Student: The target is an HPr-rel-A system PqqD family peptide chaperone from the Telluria group, possibly one domain of it: MASSWRLVPGQALLHRGWDDAFVLYNDLSGDTHLLSDGAMAMLIALRDGDVTPDELAAPEVAELLATLRQLDLIEPC

The starting binder is an antibody Fv, numbered sequentially along each chain: VH: EVQLQQSGPELVKPGASVKISCKTSGYKYKIRVMYWVKQSLGKSLEWIGGNLINLDFTTYKQFFKGKATLTVDKSSSTAYMELRSLTSEDSAVYYCARPLGFTNGAMIFWGQGTSVTVSS VL: DIVMTQSQKFMSTSVGDRVSVTCKSSQNINNYLAWYQQKPGQSPKALIYSASTLASGVPDHFTGSGSGTDFTLTISNVQSADLAEYFCQQYYDRVSTFGGGTKLEIK

A model of the two together, with the target as the first chain:
Amino acid sequence: MASSWRLVPGQALLHRGWDDAFVLYNDLSGDTHLLSDGAMAMLIALRDGDVTPDELAAPEVAELLATLRQLDLIEPC
Amino acid sequence: EVQLQQSGPELVKPGASVKISCKTSGYKYKIRVMYWVKQSLGKSLEWIGGNLINLDFTTYKQFFKGKATLTVDKSSSTAYMELRSLTSEDSAVYYCARPLGFTNGAMIFWGQGTSVTVSS
Amino acid sequence: DIVMTQSQKFMSTSVGDRVSVTCKSSQNINNYLAWYQQKPGQSPKALIYSASTLASGVPDHFTGSGSGTDFTLTISNVQSADLAEYFCQQYYDRVSTFGGGTKLEIK
């Protein structure tokens, strides 16, 4: 189990919001992802160093982090 | 102990504007999301919109575009909703509410509500 | 928008009874469903989120069940303090919607 998380290096986080969700283009893989508000907010917070270890360890974000890892948007560090 | 403290009741005339504040205290992390909800007397709750704060993204239910303006002062952990061009249809109790951390939309924390009464 | 329907606007019950409040969504919302209690003159209080997860500090005689489109809030051993209105909410979409509410009355 990872003790912390970071964005996979080189992510540009090209994104657009619309009615129900955000669309993220993963410029490393070429994939397009449909992300929830929480998922997109987490990615931006990780990019900006704007999240604490306690927030990342919170039970309510565990599923969110697992999803982002499965999409290869974050990695353990 | 997290608290969302809203500004007090407003009694206003048709055509005026009001600005409601919602200050968070007791939360040890940065505020990520704030939503606003309308409840007219004897009616259900209506989602108005929200600020996705670290995304600098503001979203509105279509009906409330042009009626509501949602802003945030990050330094004071205070969210604001301005309602413009008030009519009797805008008389309601308005709540700020938000989820736990980075989760979606289940509103765990609620303000006490701000009554807005538009009288002719 | 996803429509949330609470077909019972009023329900009467007695202290000690078991009562079920129902909520149906117009499309699959997985488990992105919350239940709220609102007493007169008060703001809503979260009871259940994720369809069945009890919110912190909520008595365990509240139970949430269901997934997909059909959801139920069950109140076992009803107390006089449970006199309130109950709302469901979907948060599957960003534009969240609420049911019309069910007022629980004590006979």
């Amino acid at each position: 189990m990872a003790s912390s998380w970071r964005l996979v290096p080189g992510q540009a986080l090209l994104h657009r919001g619309w009615d129900d969700a955000f669309v993220l283009y993963n410029d490393l893989s070429g994939d397009t992802h449909l992300l929830s508000d929480g998922a997109m907010a987490m990615l931006i917070a990780l990019r900006d160093g704007d999240v604490t270890p306690d927030e990342l360890a919170a039970p309510e974000v565990a599923e969110l982090l697992a999803t982002l890892r499965q999409l290869d948007l974050i990695e353990p560090c | 102990e997290v608290q969302l403290q809203q500004s007090g009741p407003e009694l206003v005339k048709p055509g005026a504007s009001v600005k409601i504040s919602c200050k968070t205290s007791g939360y040890k992390y940065k505020i990520r999301v704030m939503y606003w909800v309308k409840q007219s007397l004897g009616k259900s709750l209506e989602w108005i919109g929200g600020n996705l704060i670290n995304l600098d993204f503001t979203t509105y239910k279509q009906f409330f575009k042009g009626k509501a303006t949602l802003t945030v002062d990050k330094s004071s952990s205070t969210a604001y909703m301005e309602l413009r061009s008030l009519t009797s249809e805008d008389s309601a109790v308005y709540y700020c509410a938000r989820p736990l951390g980075f989760t979606n939309g289940a509103m765990i924390f609620w303000g006490q509500g701000t009554s807005v009464t538009v009288s002719s | 928008d996803i429509v949330m329907t609470q077909s019972q606007k009023f329900m009467s019950t007695s202290v000690g009874d078991r009562v079920s409040v129902t909520c149906k969504s117009s499309q699959n919302i997985n488990n992105y469903l919350a239940w709220y209690q609102q007493k007169p003159g008060q703001s809503p209080k979260a009871l259940i989120y994720s369809a069945s997860t009890l919110a912190s500090g909520v008595p365990d005689h509240f139970t949430g069940s269901g997934s997909g489109t059909d959801f139920t809030l069950t109140i076992s051993n009803v107390q006089s303090a449970d006199l309130a209105e109950y709302f469901c909410q979907q948060y599957y979409d960003r534009v969240s919607t609420f049911g019309g509410g069910t007022k629980l009355e004590i006979k």

How does it sit?

Tutor: Every structure here is a model, and computation alone decides whether a mutation strengthens, weakens or preserves binding. I label binder residues heavy-chain or light-chain; unlabelled residues are the target's.

Heavy-chain K28, K30 and R32 form salt bridges with the acidic patch of D50, D54 and E55. Heavy-chain L52, L55, F57 and F102 cover a largely nonpolar surface running from F22, on a strand, across the helix bearing A41. Light-chain R94 reaches D37 and the loop around D19.

Student: The first round makes heavy-chain L52→I and T103→R. The leucine rests against F22 and D37, the threonine against E60. What happens to predicted affinity?

Tutor: It falls, so the starting design remains the running best. The variant has no reliable pose, leaving neither mutation identifiable as the cause.

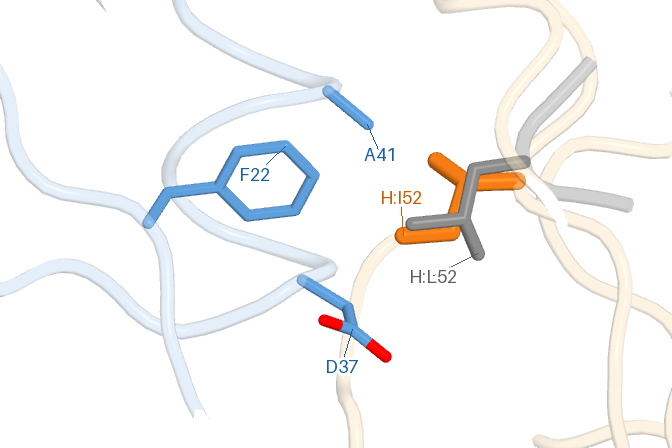
Heavy-chain L52→I near F22, D37 and A41, with the old side chain gray, the new one orange and target residues blue. Only one of the repeated predictions is pictured each time, with dashes for its possible hydrogen bonds; only those that persist from model to model count as bonds in the text.

Student: Next come heavy-chain L55→I and light-chain R94→K. The leucine touches F22, M40, A41 and I44; the arginine pairs with D37 and hydrogen-bonds to the W18 and D19 backbone. Better, worse or equivalent?

Tutor: A worse binder, by prediction, with no dependable pose. Isoleucine branches closer to the backbone, and lysine offers fewer hydrogen-bond donors than arginine; either might matter.

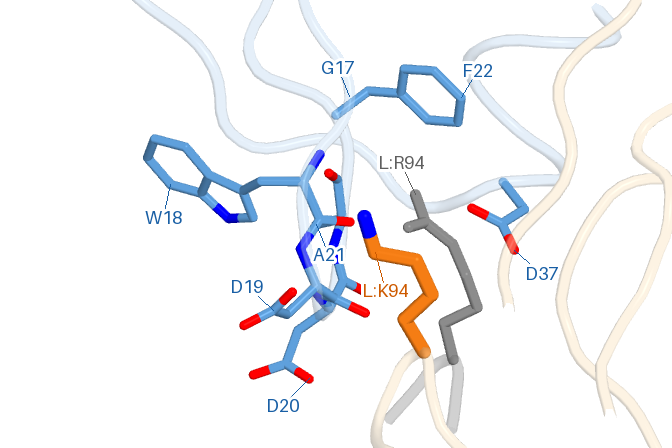
Light-chain R94→K, overlaid on the earlier design's pose, near W18, D19, D20 and D37.

Student: Heavy-chain T103→R returns, now with heavy-chain P99→S. The threonine touches E60; the proline has no stable contact. Should I expect binding to change?

Tutor: Yes, for the better, and both enter the running best. The arginine lies against E60, plausibly suiting its negative charge. The serine stays off the target but could relax CDR-H3, so the credit cannot be divided.

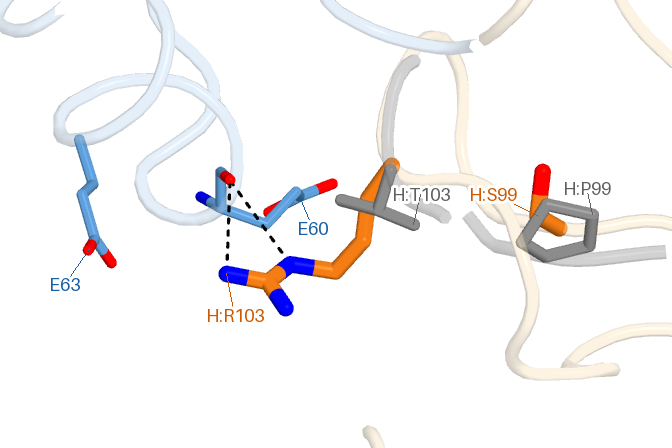
Heavy-chain T103→R and P99→S, with E60 and E63.

Student: Neither heavy-chain I108 nor light-chain I29 steadily touches the target. True or false: heavy-chain I108→N with light-chain I29→V changes binding very little.

Tutor: False; predicted binding deteriorates. The replacements make no steady contact either, so the interface offers no explanation. Perhaps the loops lose internal support.

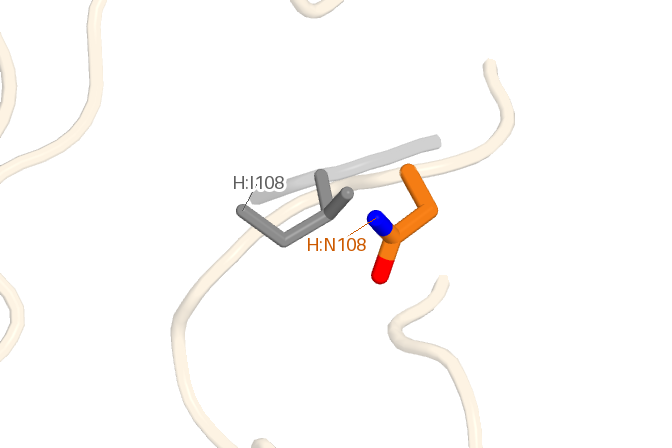
Heavy-chain I108→N, with no target residue close enough to draw.

Student: Heavy-chain R32 bridges D50 and E55 and bonds to the D50 backbone, while heavy-chain F57 covers G17 and F22. Do R32→F and F57→L weaken the binder?

Tutor: Yes, it is predicted to be far weaker, and its placement is uncertain. Phenylalanine cannot form the salt bridges and leucine lacks a flat ring, so either loss could contribute.

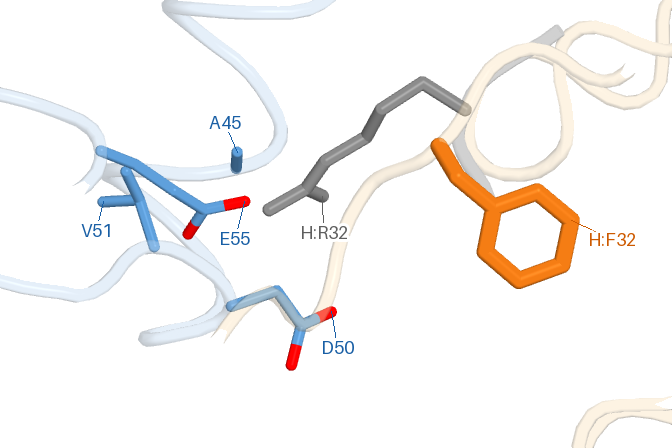
Heavy-chain R32→F near A45, D50, V51 and E55.

Student: How would you describe the impact of heavy-chain L55→M with light-chain Y49→H? The leucine sits between F22 and the helix; the framework tyrosine grazes E60.

Tutor: Negative, most likely. Methionine keeps the leucine's partners, but histidine has no steady contact, and heavy-chain N54 stops packing against A41. Touching the same residues may not mean fitting as well, though either mutation could be responsible.

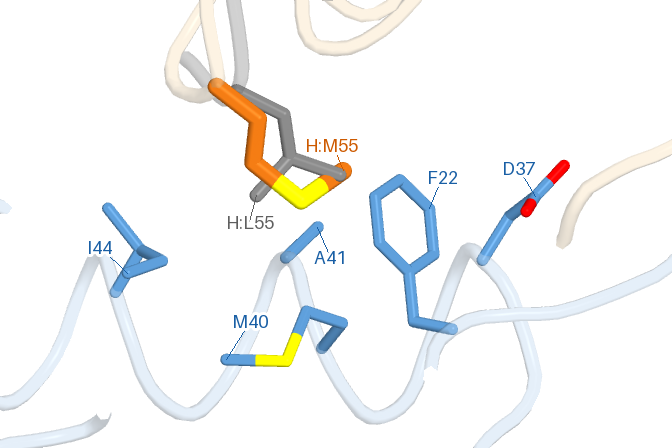
Heavy-chain L55→M among F22, M40, A41 and I44.

Student: From that same leucine and tyrosine, with the same contacts, describe the change in predicted affinity for heavy-chain L55→F plus light-chain Y49→R.

Tutor: It falls sharply, and no convincing pose emerges. The ring may crowd the site, although the arginine's part is unknown. The running best keeps both original residues.

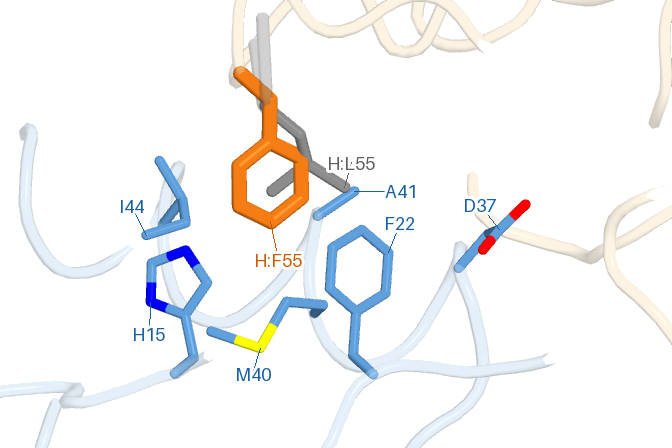
Heavy-chain L55→F near F22, M40, A41 and I44.

Student: Heavy-chain N54 packs against A41 and hydrogen-bonds to its backbone. Evaluate N54→I alone.

Tutor: A worse binder in the model. Isoleucine touches A41, I44 and A45 but gives up the hydrogen bond. Its neighbours shift too: heavy-chain L55 trades I44 for D37, heavy-chain L52 loses F22, and heavy-chain F57 loses G17. That disturbance probably outweighs the added nonpolar contact.

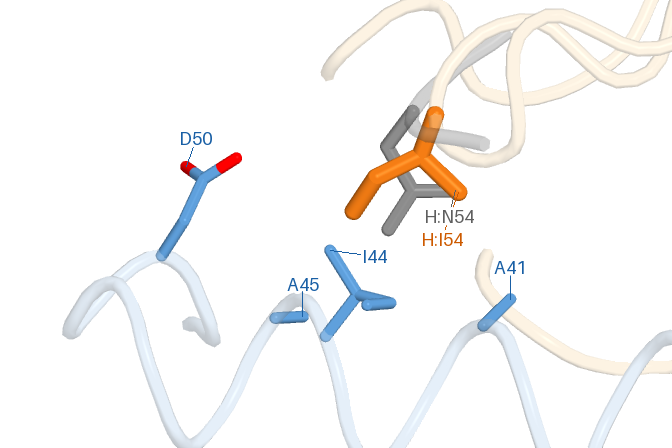
Heavy-chain N54→I beside A41, I44 and A45.

Student: Now heavy-chain N54→I, again replacing that A41 bond, comes with heavy-chain N104→F, whose asparagine touches D37. Should I expect binding to stay intact?

Tutor: Expect it to change for the better; both join the running best. The isoleucine again meets A41, I44 and A45, while phenylalanine spreads over D37, G38 and A41. Since the isoleucine alone hurt, the phenylalanine makes the difference. Glycine and alanine probably leave room for a ring to lie close against the helix.

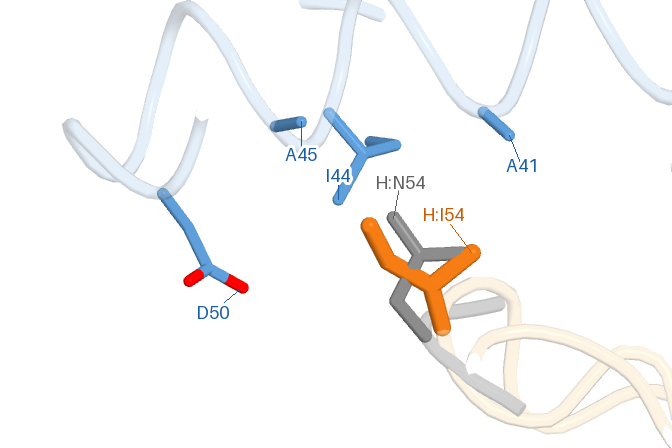
Heavy-chain N54→I with A41, I44, A45 and D50.

Student: Heavy-chain L52 still contacts F22 and D37. True or false: L52→I by itself changes binding very little.

Tutor: True, as predicted. Isoleucine keeps D37 and loses F22, suggesting that this particular F22 contact is dispensable here. The running best retains leucine.

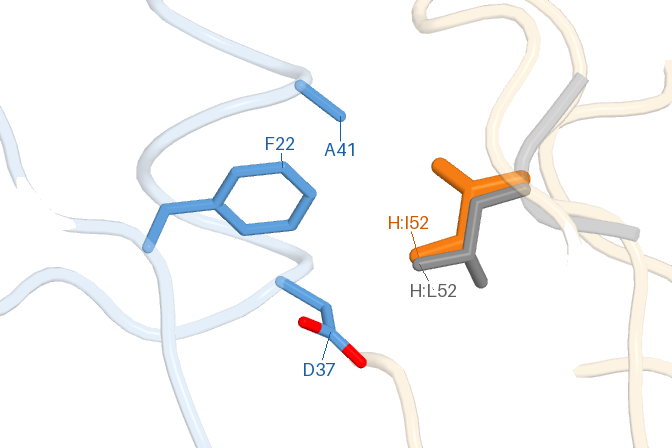
Heavy-chain L52→I alongside F22, D37 and A41.

Student: Light-chain V95, in CDR-L3, has no stable target contact. Does V95→P make a weaker binder?

Tutor: No, a stronger one by prediction, and it becomes the running best. Proline has no stable contact either, so contacts don't explain the gain. It may stiffen the loop that presents light-chain R94.

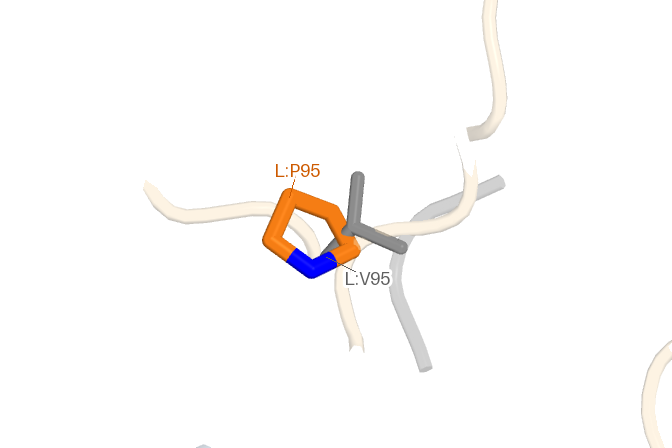
Light-chain V95→P, with no target residue near enough to show.

Student: Heavy-chain L100 touched E60 initially, but now neither it nor heavy-chain I53 steadily meets the target. What is the impact of I53→V with L100→R?

Tutor: Strongly negative, most likely. The model cannot place the variant confidently, and this pair alone doesn't reveal which mutation is responsible.

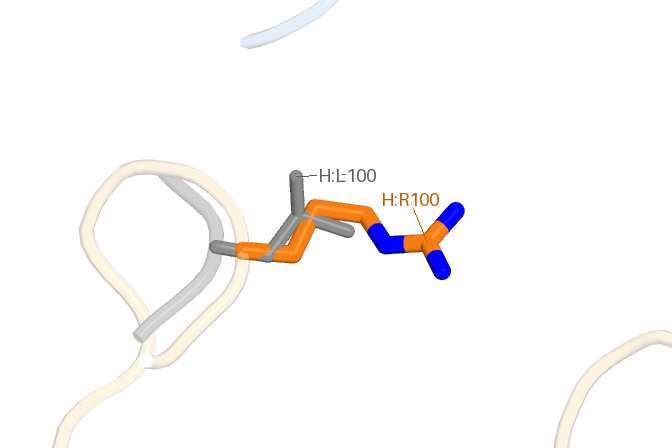
Heavy-chain L100→R, with no target residue within drawing range.

Student: Heavy-chain I54 now rests on A41 and A45, and heavy-chain F104 on D37, G38 and A41. How does predicted affinity respond to reverting both, I54→N and F104→N?

Tutor: It drops steeply. Heavy-chain N54 recovers the A41 backbone bond, but heavy-chain N104 reaches only D37 and G38. A salt bridge that heavy-chain R103 makes with E60 in the running best also disappears. The recovered bond apparently cannot repay those losses.

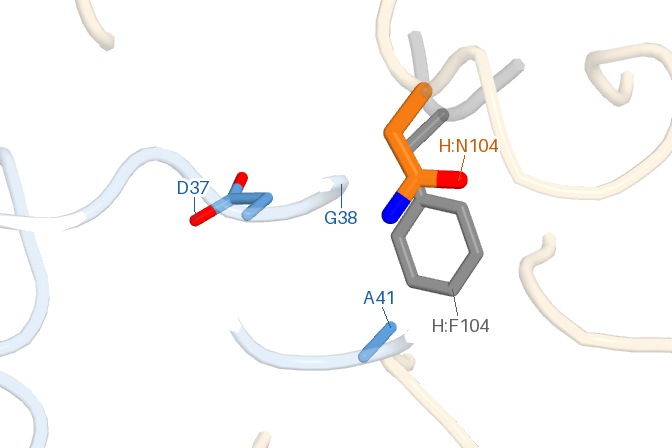
Heavy-chain F104→N near D37, G38 and A41.

Student: Evaluate heavy-chain F57→L with light-chain D93→S. The ring covers G17 and F22; the aspartate has no steady partner.

Tutor: A much worse binder, computationally. Leucine only brushes F22, while serine picks up D20. Among other shifts, heavy-chain L52 loses F22, heavy-chain L55 loses I44, and heavy-chain K65 loses a salt bridge with D19. Both variants with this leucine fare badly, hinting that the ring matters, but neither isolates it.

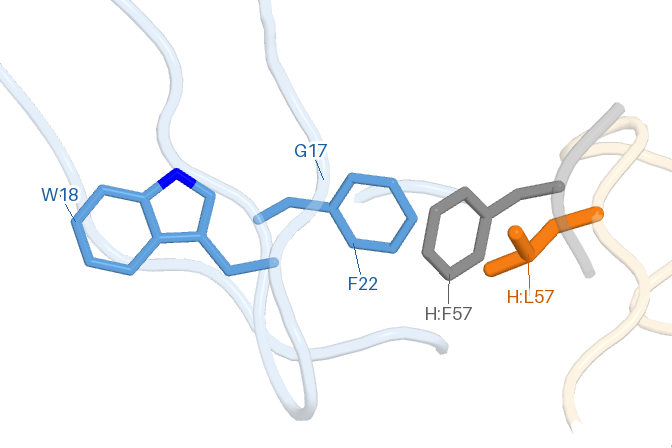
Heavy-chain F57→L beside G17, W18 and F22.

Student: Should I expect heavy-chain L100→R alone to leave binding intact, given that the leucine has no steady contact?

Tutor: Expect a large change for the worse. Arginine merely skims E60, and heavy-chain K30 gains T52, which hardly explains it. This mutation could account for the drop seen with heavy-chain I53→V. Perhaps the leucine supports the shape of CDR-H3.

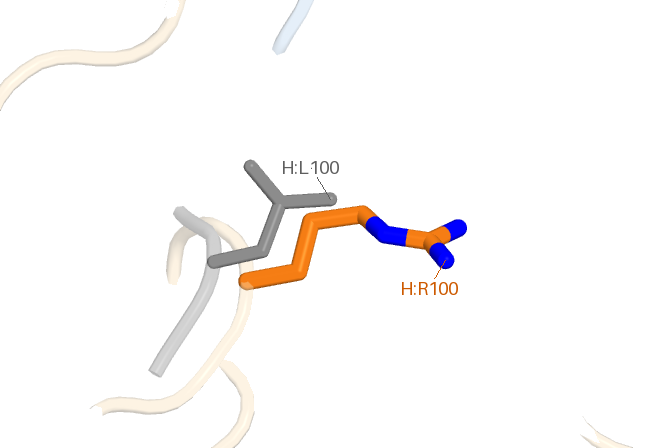
Heavy-chain L100→R, shown without target residues because none lies close enough.

Student: Take heavy-chain I54→N with F104→G, replacing the two side chains that flank A41 on the helix. True or false: binding changes very little.

Tutor: False; modelled binding deteriorates greatly. Asparagine packs on A41 and bonds to its backbone, but glycine scarcely reaches G38. Despite small gains at E55 and D19, heavy-chain R103 again loses its E60 bridge. Uncovering the helix is a likely cause.

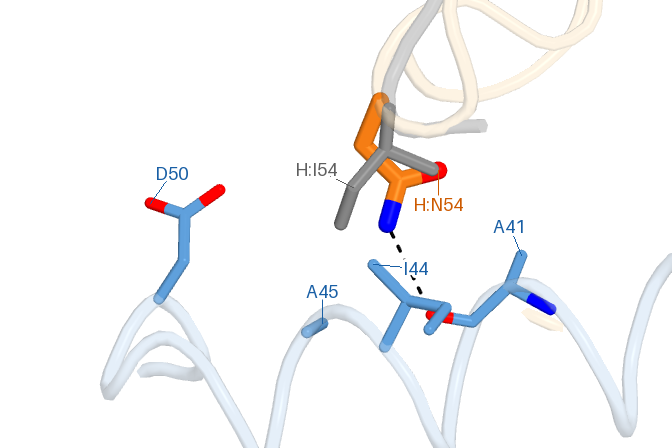
Heavy-chain I54→N near A41, I44, A45 and D50.

Student: Does heavy-chain F104→N alone, removing the ring from D37, G38 and A41, weaken the binder?

Tutor: Yes, the prediction is far weaker. Asparagine keeps only D37, and the E60 salt bridge goes again, although heavy-chain Y29, I54 and L100 gain contacts with E55, I44 and E60 respectively. This isolates the ring's contribution: it probably both covers the helix and positions neighbouring heavy-chain R103.

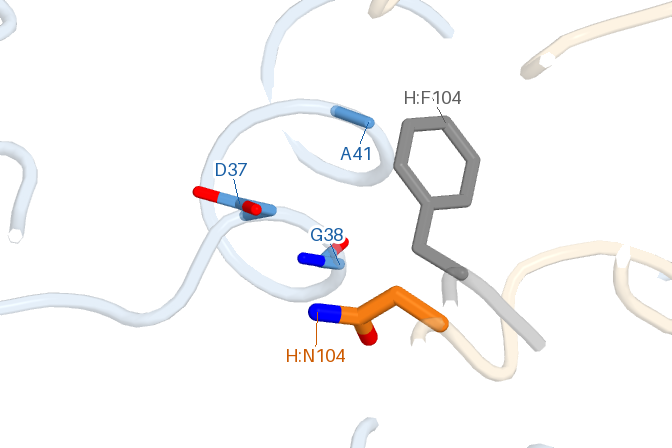
Heavy-chain F104→N with D37, G38 and A41.

Student: Heavy-chain F102 nestles among A41, M42, A45, V51 and E55, and light-chain Y49 just reaches E60. How would you describe heavy-chain F102→N with light-chain Y49→F?

Tutor: Very negative, most likely, with no trustworthy pose. A small polar residue in that mostly nonpolar pocket is the likelier problem, but the mutations are not separated.

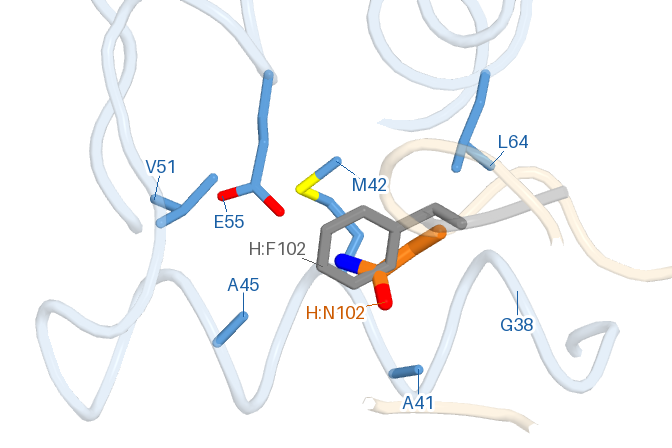
Heavy-chain F102→N among A41, M42, A45, V51 and E55.

Student: Which design comes out best overall?

Tutor: The one carrying heavy-chain N54→I, P99→S, T103→R and N104→F, plus light-chain V95→P: VH: EVQLQQSGPELVKPGASVKISCKTSGYKYKIRVMYWVKQSLGKSLEWIGGNLIILDFTTYKQFFKGKATLTVDKSSSTAYMELRSLTSEDSAVYYCARSLGFRFGAMIFWGQGTSVTVSS VL: DIVMTQSQKFMSTSVGDRVSVTCKSSQNINNYLAWYQQKPGQSPKALIYSASTLASGVPDHFTGSGSGTDFTLTISNVQSADLAEYFCQQYYDRPSTFGGGTKLEIK

It is predicted to bind far better than the start, with moderate confidence in the interface.

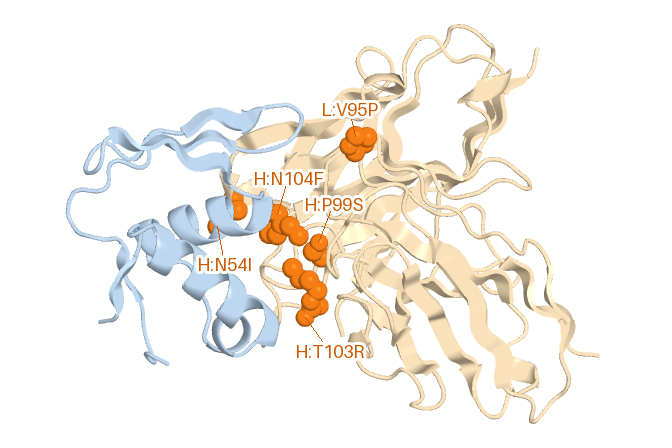
The final complex, with the target pale blue, the binder pale orange and side chains that differ from the start as orange spheres.

Student: So what does this target want from a binder?

Tutor: The predictions favor a nonpolar core edged with positive charge. The clearest evidence is for an aromatic ring at heavy-chain 104, over G38 and A41. They also favor keeping heavy-chain F102 in its pocket, F57 over G17 and F22, and L55 between strand and helix, though those were only changed in pairs. Heavy-chain 52 accepts leucine or isoleucine in the later design, while heavy-chain I54 appears in an improvement only alongside F104.

Around the edge, heavy-chain K30 and R32 serve the D50 and E55 patch, heavy-chain R103 meets E60, heavy-chain K65 meets D19, and light-chain R94 meets D37 and the nearby loop backbone. Behind the interface, light-chain P95 and heavy-chain L100 are favored, perhaps for loop shape.

The predictions argue against small or polar replacements for the rings, against arginine at heavy-chain 100 despite the acidic target, and against assuming that a residue without contacts is free to change.